The binder covers a largely helical surface of a CBS domain-containing protein from Catellatospora, where a patch of aliphatic side chains is bordered by arginines and by loops that carry aspartates. It is a 74-residue minibinder and meets this surface with helices 1 and 3. All structures and outcomes described here are computed predictions that have not been tested experimentally.

Target sequence: MDMLMVRDIMTGAPIHVDRQAPMVDVARLMREHGIDDVLVTDGDKLLGVVTARDLVLALADDLDPHNTTAEDLAGPEPISVHAEDGVDEAVRLMRAHELHRLPVLEAERVVGMVTWIDVDRPTGRADR

Starting binder: MTEKERAFERLKKELLEALENFAKRNPNKSAVEEAKDKLEEFFDTGDPDDLDKVNQAAIEIIAIVLEEEERERR

The predicted pose of the binder on its target:
Amino acid sequence: MDMLMVRDIMTGAPIHVDRQAPMVDVARLMREHGIDDVLVTDGDKLLGVVTARDLVLALADDLDPHNTTAEDLAGPEPISVHAEDGVDEAVRLMRAHELHRLPVLEAERVVGMVTWIDVDRPTGRADR
Amino acid sequence: MTEKERAFERLKKELLEALENFAKRNPNKSAVEEAKDKLEEFFDTGDPDDLDKVNQAAIEIIAIVLEEEERERR
Repeated sequence: MDMLMVRDIMTGAPIHVDRQAPMVDVARLMREHGIDDVLVTDGDKLLGVVTARDLVLALADDLDPHNTTAEDLAGPEPISVHAEDGVDEAVRLMRAHELHRLPVLEAERVVGMVTWIDVDRPTGRADR
Repeated sequence: MTEKERAFERLKKELLEALENFAKRNPNKSAVEEAKDKLEEFFDTGDPDDLDKVNQAAIEIIAIVLEEEERERR
């Protein structure tokens, strides 16, 4: 009952872009979906995450938005959890790294996203 | 100065640099003035303790830049 796995609470269709997607497509997804990060993938494999700050820095460095790809922008080694991890591990990582969202993996494949709201809801609370 | 306030000041500086580069690429475009107005609003009303709001404000400025560049390609 209180031993939920991340897969039990995650959102299964993560918003992502292909590694070759142009910077402009990443920014469009952020605005369209009201999110501030986008997963970068090669097929199902997670390569990295682009944040709103990464886009600001790229523009500050005068990178061409139409010739700069998601892979070029992505930071190394995204913090993630495995789908079979307990919810407590997701909470620990979110607190330790001050993250509000984590990609969820099965092996190397991205299968979802878990958020701070997701981890708060399993207790039956309706607050944020 | 706190770490949140320091991070907020860094974002301000980075946004200003981004707009200066955009303005060089797009002289005399109304989008430059729109983006500058949003940046001034961000400087005046931004709250380092509300990270979601700060990030969304940055995305709005980025969106103005990208919409102008999209218009130029058409």

In the starting design, binder L11, L15, A18, I59, I62 and L66 cover nonpolar residues that include target V24, M30, A52, L55, V56 and L59. Around them, binder E14, R25, E67 and E70 form salt bridges with target R53, D62, R31 and R28, respectively. Every mutation is in the binder, and each variant is made from the running best, initially this design.

## Variant 1

The first entry is the R10E, A58L and E67N variant, and the predicted verdict is a greatly impaired binder. R10E removes a positive charge near target R53, A58L enlarges a side chain with no steady target contact, and E67N gives up the charge that pairs with target R31. The variant cannot be placed reliably on the target, so its contacts are unknown.

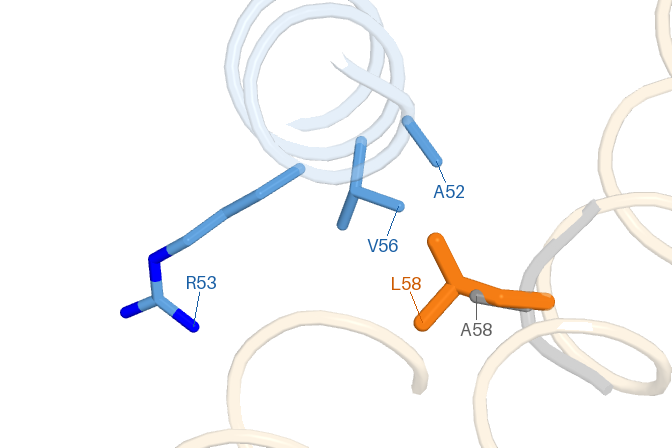
Binder A58L with target A52, R53 and V56, showing the old side chain in gray, the new one in orange and target residues in blue. In every panel, a dashed line is a polar contact in that particular model; a bond that most other predictions lack is treated as absent in the text.

## Variant 2

With R10Q and N21H, the binder is predicted to rank far below the running best. Binder N21 hydrogen bonds to the backbone of target L59 and A60, and a histidine ring may fail to reproduce that geometry. No dependable complex emerges to test this idea, and the effect of neutralizing binder R10 cannot be separated.

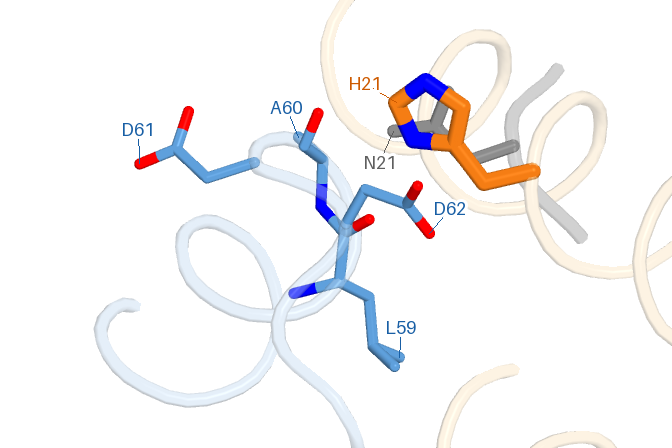
Binder N21H with target L59, A60, D61 and D62.

## Variant 3

If E17M, N21S and I62A are engineered into the binder, the target is expected to find it a much looser partner. In the running best, binder E17 rests on target A60, and binder I62 lies against target L55, V56 and L59. The new arrangement is uncertain, but alanine would cover less of this patch, and serine may fall short of the backbone that binder N21 reaches.

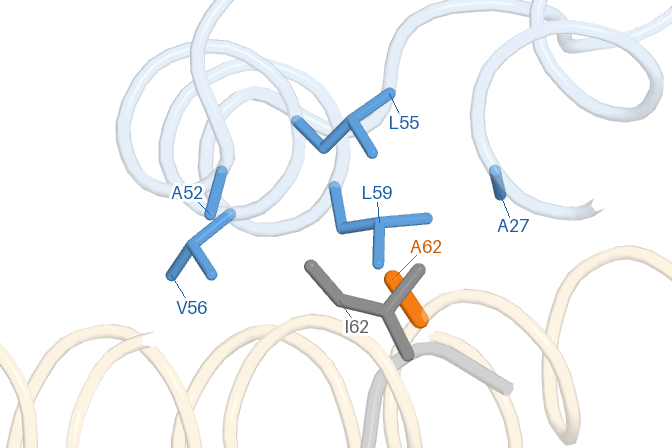
Binder I62A with target A27, A52, L55, V56 and L59.

## Variant 4

As a variant of the running best, N21R with Q56V and I59D is predicted to be a much weaker binder, with no well-defined placement. Binder I59 sits among target M30, R31, D36 and A52, so aspartate would bring a charge into a partly nonpolar site beside another carboxylate. The hydrogen-bonding binder N21 and the marginally engaged Q56 are also replaced, leaving the cause open.

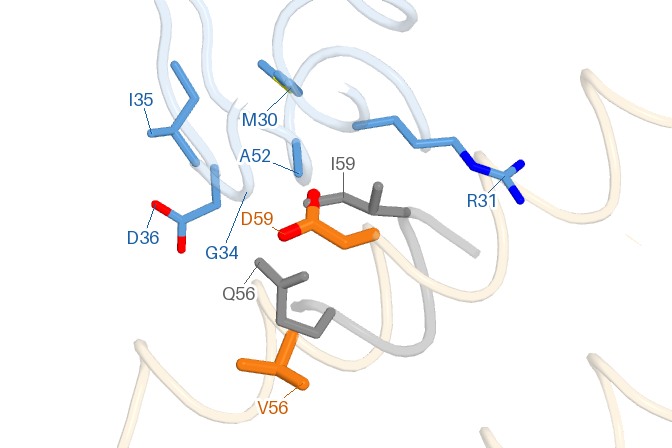
Binder I59D and Q56V with target M30, R31, G34, I35, D36 and A52.

## Variant 5

The mutations considered here are E14Q and L66I: predicted binding worsens sharply. Glutamine cannot keep the salt bridge from binder E14 to target R53. Isoleucine branches closer to the backbone than leucine and may fit target V24 and P65 less well than binder L66 does. The modelled complex is too uncertain to confirm either explanation.

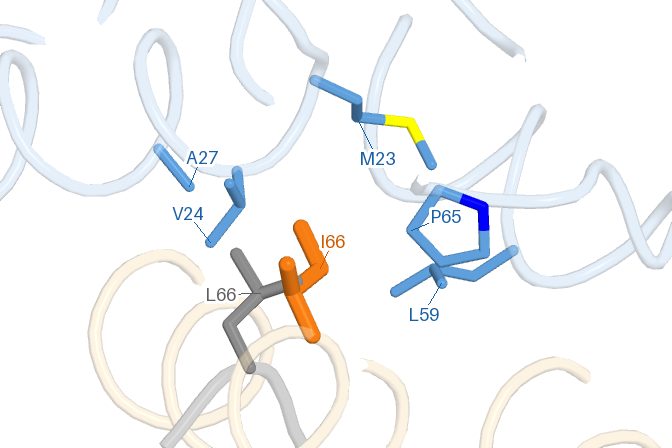
Binder L66I with target M23, V24, A27, L59 and P65.

## Variant 6

L11I, E14D and E69Q on the binder: predicted binding is down against the running best. Before mutation, binder L11 contacts target V56, binder E14 meets target R53 and L57, and binder E69 touches target P65. Although all three mutations are conservative, the variant has no trustworthy bound structure, and the contacts do not explain the loss.

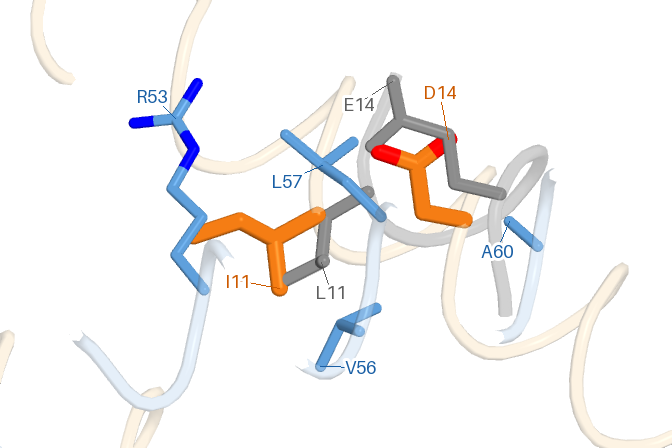
Binder E14D and L11I with target R53, V56, L57 and A60.

## Variant 7

For the Q56E, E67D and R73L variant, the computed verdict is a severely impaired binder. Its position on the target is unresolved. E67D keeps the charge but may lack the reach to pair with target R31. Q56E adds an acid near target D36, and R73L replaces the side chain lying against target H66, so either could also contribute.

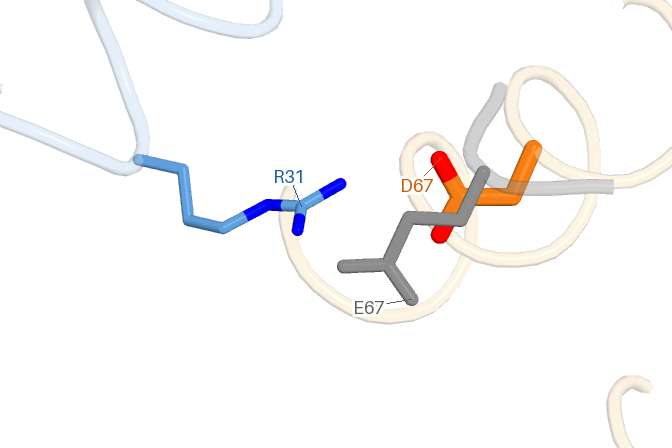
Binder E67D with target R31.

## Variant 8

With I62L and E67W, the design likely ranks far below the running best in predicted binding. I62L keeps the nonpolar character facing target L55, V56 and L59 but alters its shape. E67W replaces the salt-bridge partner of target R31 with a bulky neutral ring. Without a credible docked arrangement, neither new fit can be assessed.

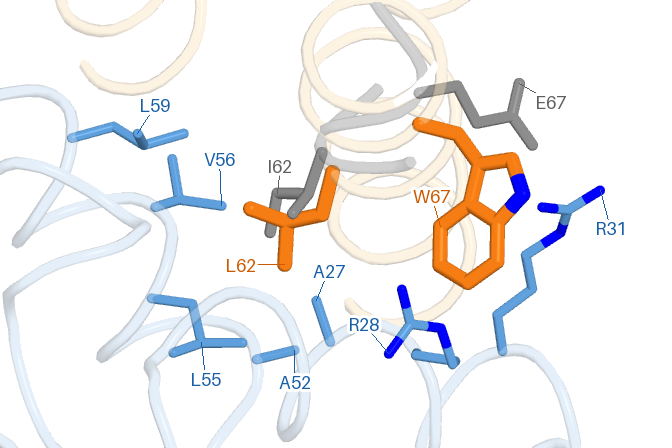
Binder I62L and E67W with target A27, R28, R31, A52, L55, V56 and L59.

## Variant 9

If E14F, A18W and L66Y are introduced, the target is predicted to find the binder a far looser partner. All three place aromatic rings at existing contacts. Binder A18 lies close against target L59 and A60, where tryptophan may not fit, and tyrosine may crowd target V24 and P65. Crowding is only an inference, since the binding mode is undetermined.

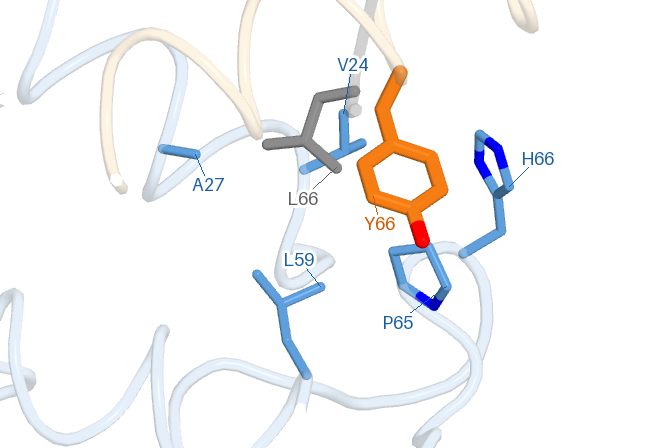
Binder L66Y with target V24, A27, L59, P65 and H66.

## Variant 10

As a variant of the running best, E3R with N21H is a much weaker binder in the prediction, and it settles into no clear orientation. Binder E3 has no steady target contact, so suspicion falls on the hydrogen bonds from binder N21 to the target backbone. Variant 2 agrees, although neither tests N21H alone.

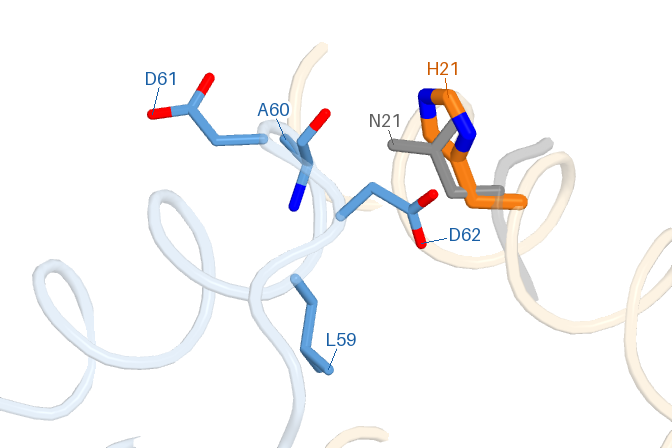
Binder N21H beside target L59, A60, D61 and D62.

## Variant 11

Here the mutations are E17K, L51D and A63V: predicted binding improves greatly. Binder A63 touches target R31, whereas V63 also reaches target A27, and binder E67 now lies against target R28. Binder K17 keeps the contact with target A60, and binder position 51 makes no steady contact before or after.

Valine plausibly fills spare room against the target helix, but the charge changes could also matter. All three mutations are carried forward in the new running best.

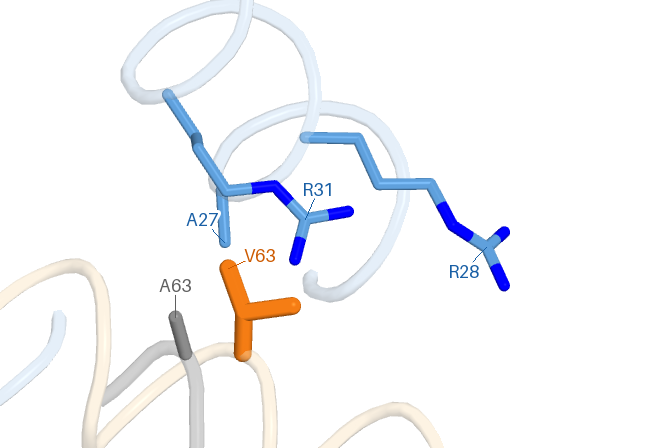
Binder A63V with target A27, R28 and R31.

## Variant 12

Q56M, I62T and E67S on the binder: computed binding is far down from the running best. Binder Q56 touches target G34 and hydrogen bonds to the backbone of target I35, while M56 makes no steady contact. Binder T62 keeps target L55 and L59 but loses V56. Binder S67 offers a hydrogen bond to target R28 in place of salt bridges to R28 and R31.

Binder E69 also loses its backbone hydrogen bond to target H66. A new salt bridge from binder E60 to target R31 apparently cannot compensate.

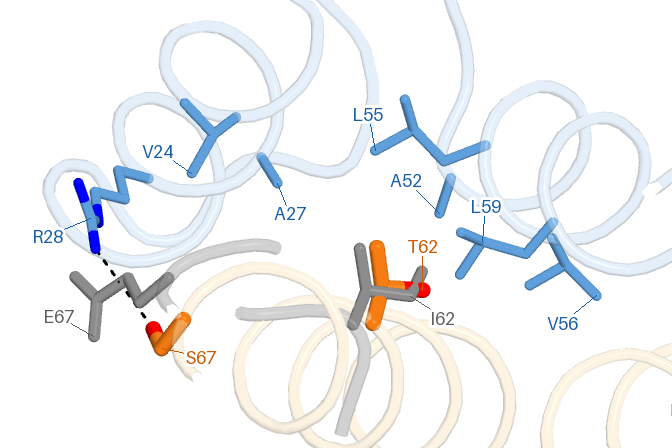
Binder I62T and E67S with target V24, A27, R28, A52, L55, V56 and L59.

## Variant 13

The entry for Q56M and L66I carries a predicted verdict of greatly impaired binding. Binder M56 lies against target G34 and I35, but its side chain cannot supply the glutamine's hydrogen bond. Binder I66 retains target V24, L59 and P65 while losing M23. Binder E67 no longer rests against target R28, and binder E69 loses its backbone hydrogen bond to target H66, suggesting a poorer fit along helix 3.

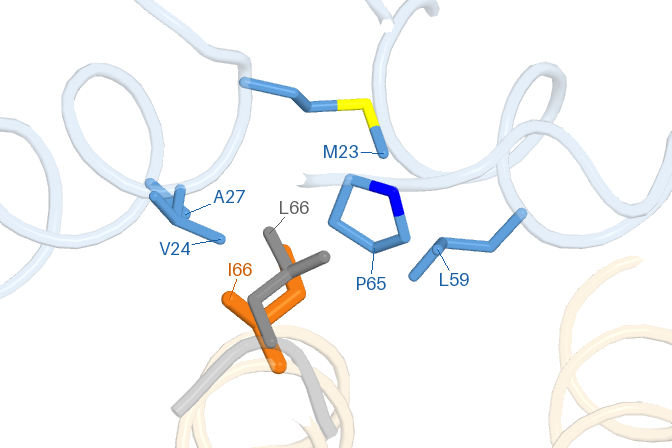
Binder L66I with target M23, V24, A27, L59 and P65.

## Variant 14

With L11V, L15S and E67D, the binder is expected to rank far below the running best. Binder L11 and L15 both cover target V56, which smaller replacements would probably leave more exposed. E67D shortens the side chain that bridges target R28 and R31. The new contacts cannot be assigned with any certainty.

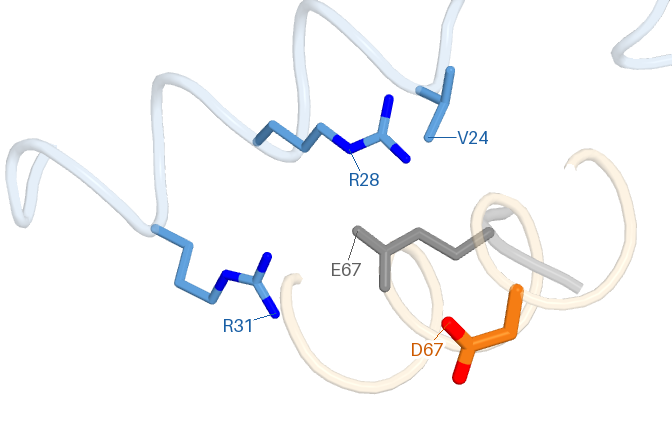
Binder E67D with target V24, R28 and R31, with the variant superimposed on the earlier design's pose.

## Variant 15

If A7P and V65A are built into the binder, the target is predicted to find it a much looser partner. Binder V65 only grazes target L59, A65 makes no steady contact, and binder E69 loses its backbone hydrogen bond to target H66. These small changes hardly explain so large a loss. Binder position 7 has no steady target contact in either form, but proline there may disturb helix 1.

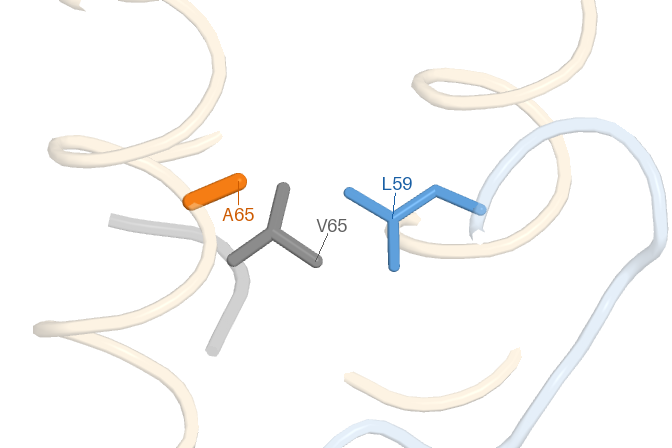
Binder V65A with target L59.

## Variant 16

As a variant of the running best, E14D with L66P and E70T is computed to be a far weaker binder. Binder L66 nestles among target M23, V24, L59 and P65, whereas P66 merely brushes target H66 and may distort helix 3. E70T removes a salt bridge to target R28, and E14D trades target L57 for A60.

The binder shifts, bringing its L15 and F22 against target L59. Binder K17 leaves target A60, and binder N21 exchanges its hydrogen bonds to the target backbone for bonding to target D62.

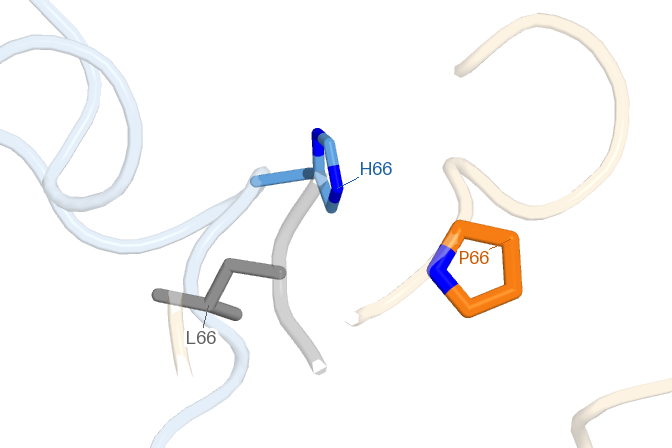
Binder L66P with target H66, with the old binder superimposed on the new pose.

## Variant 17

The mutations examined here are E14V and E60W: predicted binding worsens greatly. In the running best, binder E14 touches target L57 and binder E60 lies against target R31. Both mutations remove negative charge facing an arginine-bearing surface, and tryptophan adds considerable bulk. No reliable complex is available to show which change matters.

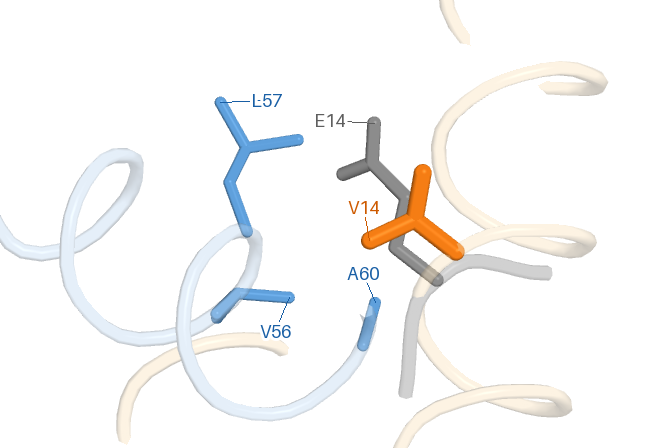
Binder E14V with target V56, L57 and A60.

## Variant 18

K17F, A18L and V63G on the binder: predicted binding is down steeply against the running best. Binder K17 and A18 contact target A60 and L59, respectively, where added bulk may be hard to accommodate. V63G removes the side chain that meets target A27 and R31 and may loosen the helix. The resulting bound geometry is unclear.

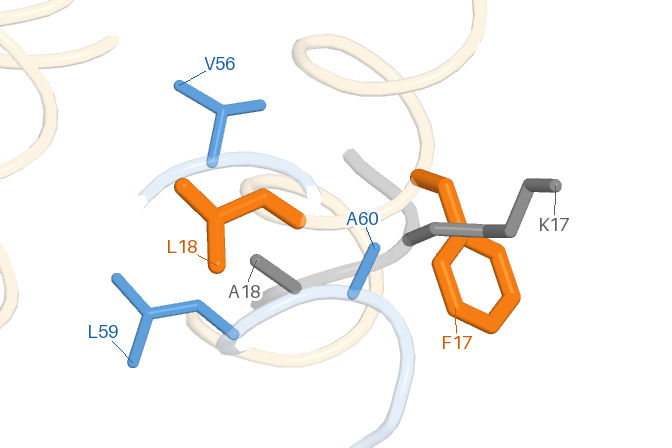
Binder A18L and K17F with target V56, L59 and A60.

## Variant 19

For the E14D and D52H variant, the predicted verdict is an improved binder. Binder D52 places a negative charge close to target D36, whereas H52 lies against that aspartate and hydrogen bonds to it. Binder Q56 also gains a hydrogen bond to target D36, binder N55 reaches target A52, and binder I59 loses contact with target D36. Binder D14 only skims target V56, L57 and A60, where E14 rests against L57.

Replacing repulsion with hydrogen bonding is the likeliest explanation, although D52H is not tested alone. Both mutations are carried forward.

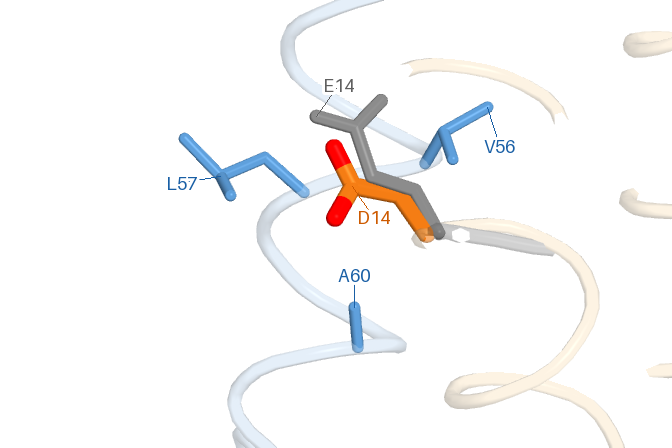
Binder E14D with target V56, L57 and A60.

## Final design

Variant 19 is the best design overall. It carries E14D, E17K, L51D, D52H and A63V and is predicted to bind far better than the starting design.

Final binder: MTEKERAFERLKKDLLKALENFAKRNPNKSAVEEAKDKLEEFFDTGDPDDDHKVNQAAIEIIVIVLEEEERERR

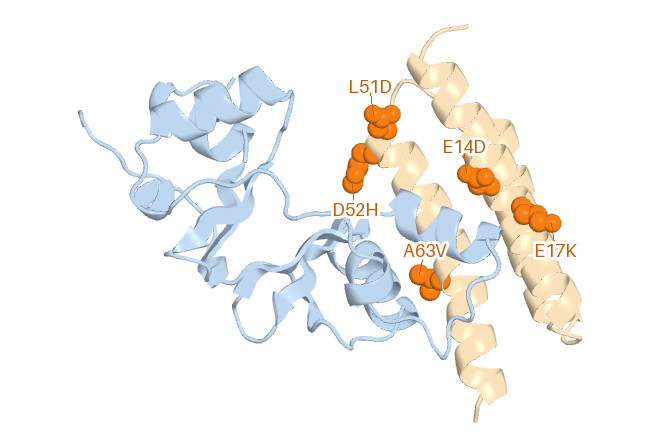
The final complex, with the target in pale blue, the binder in pale orange and side chains that differ from the start as orange spheres.

## What the target wants from a binder

The predictions favor a closely fitted aliphatic center. Binder L11 and L15 cover target V56, while binder I59, I62, V63 and L66 span the patch that includes target M23, V24, A27, M30, A52, L55 and L59. The best design keeps a small alanine at binder position 18 and has valine at 63.

At the rim, they favor complementary polar groups. Binder E67 and E70 pair with target R28, with E67 also reaching target R31, and binder R25 pairs with target D62. The amides of binder N21 and Q56 hydrogen bond to the target backbone, and binder position 52 appears better served by a hydrogen-bond partner for target D36 than by an acid.

The predictions disfavor variants that shrink the central side chains or make them polar, add bulk at binder position 18, replace binder N21 or E67, or put proline in a helix. Even exchanges between leucine and isoleucine appear only in losing variants. Because every variant combines mutations, these preferences for individual positions remain inferences.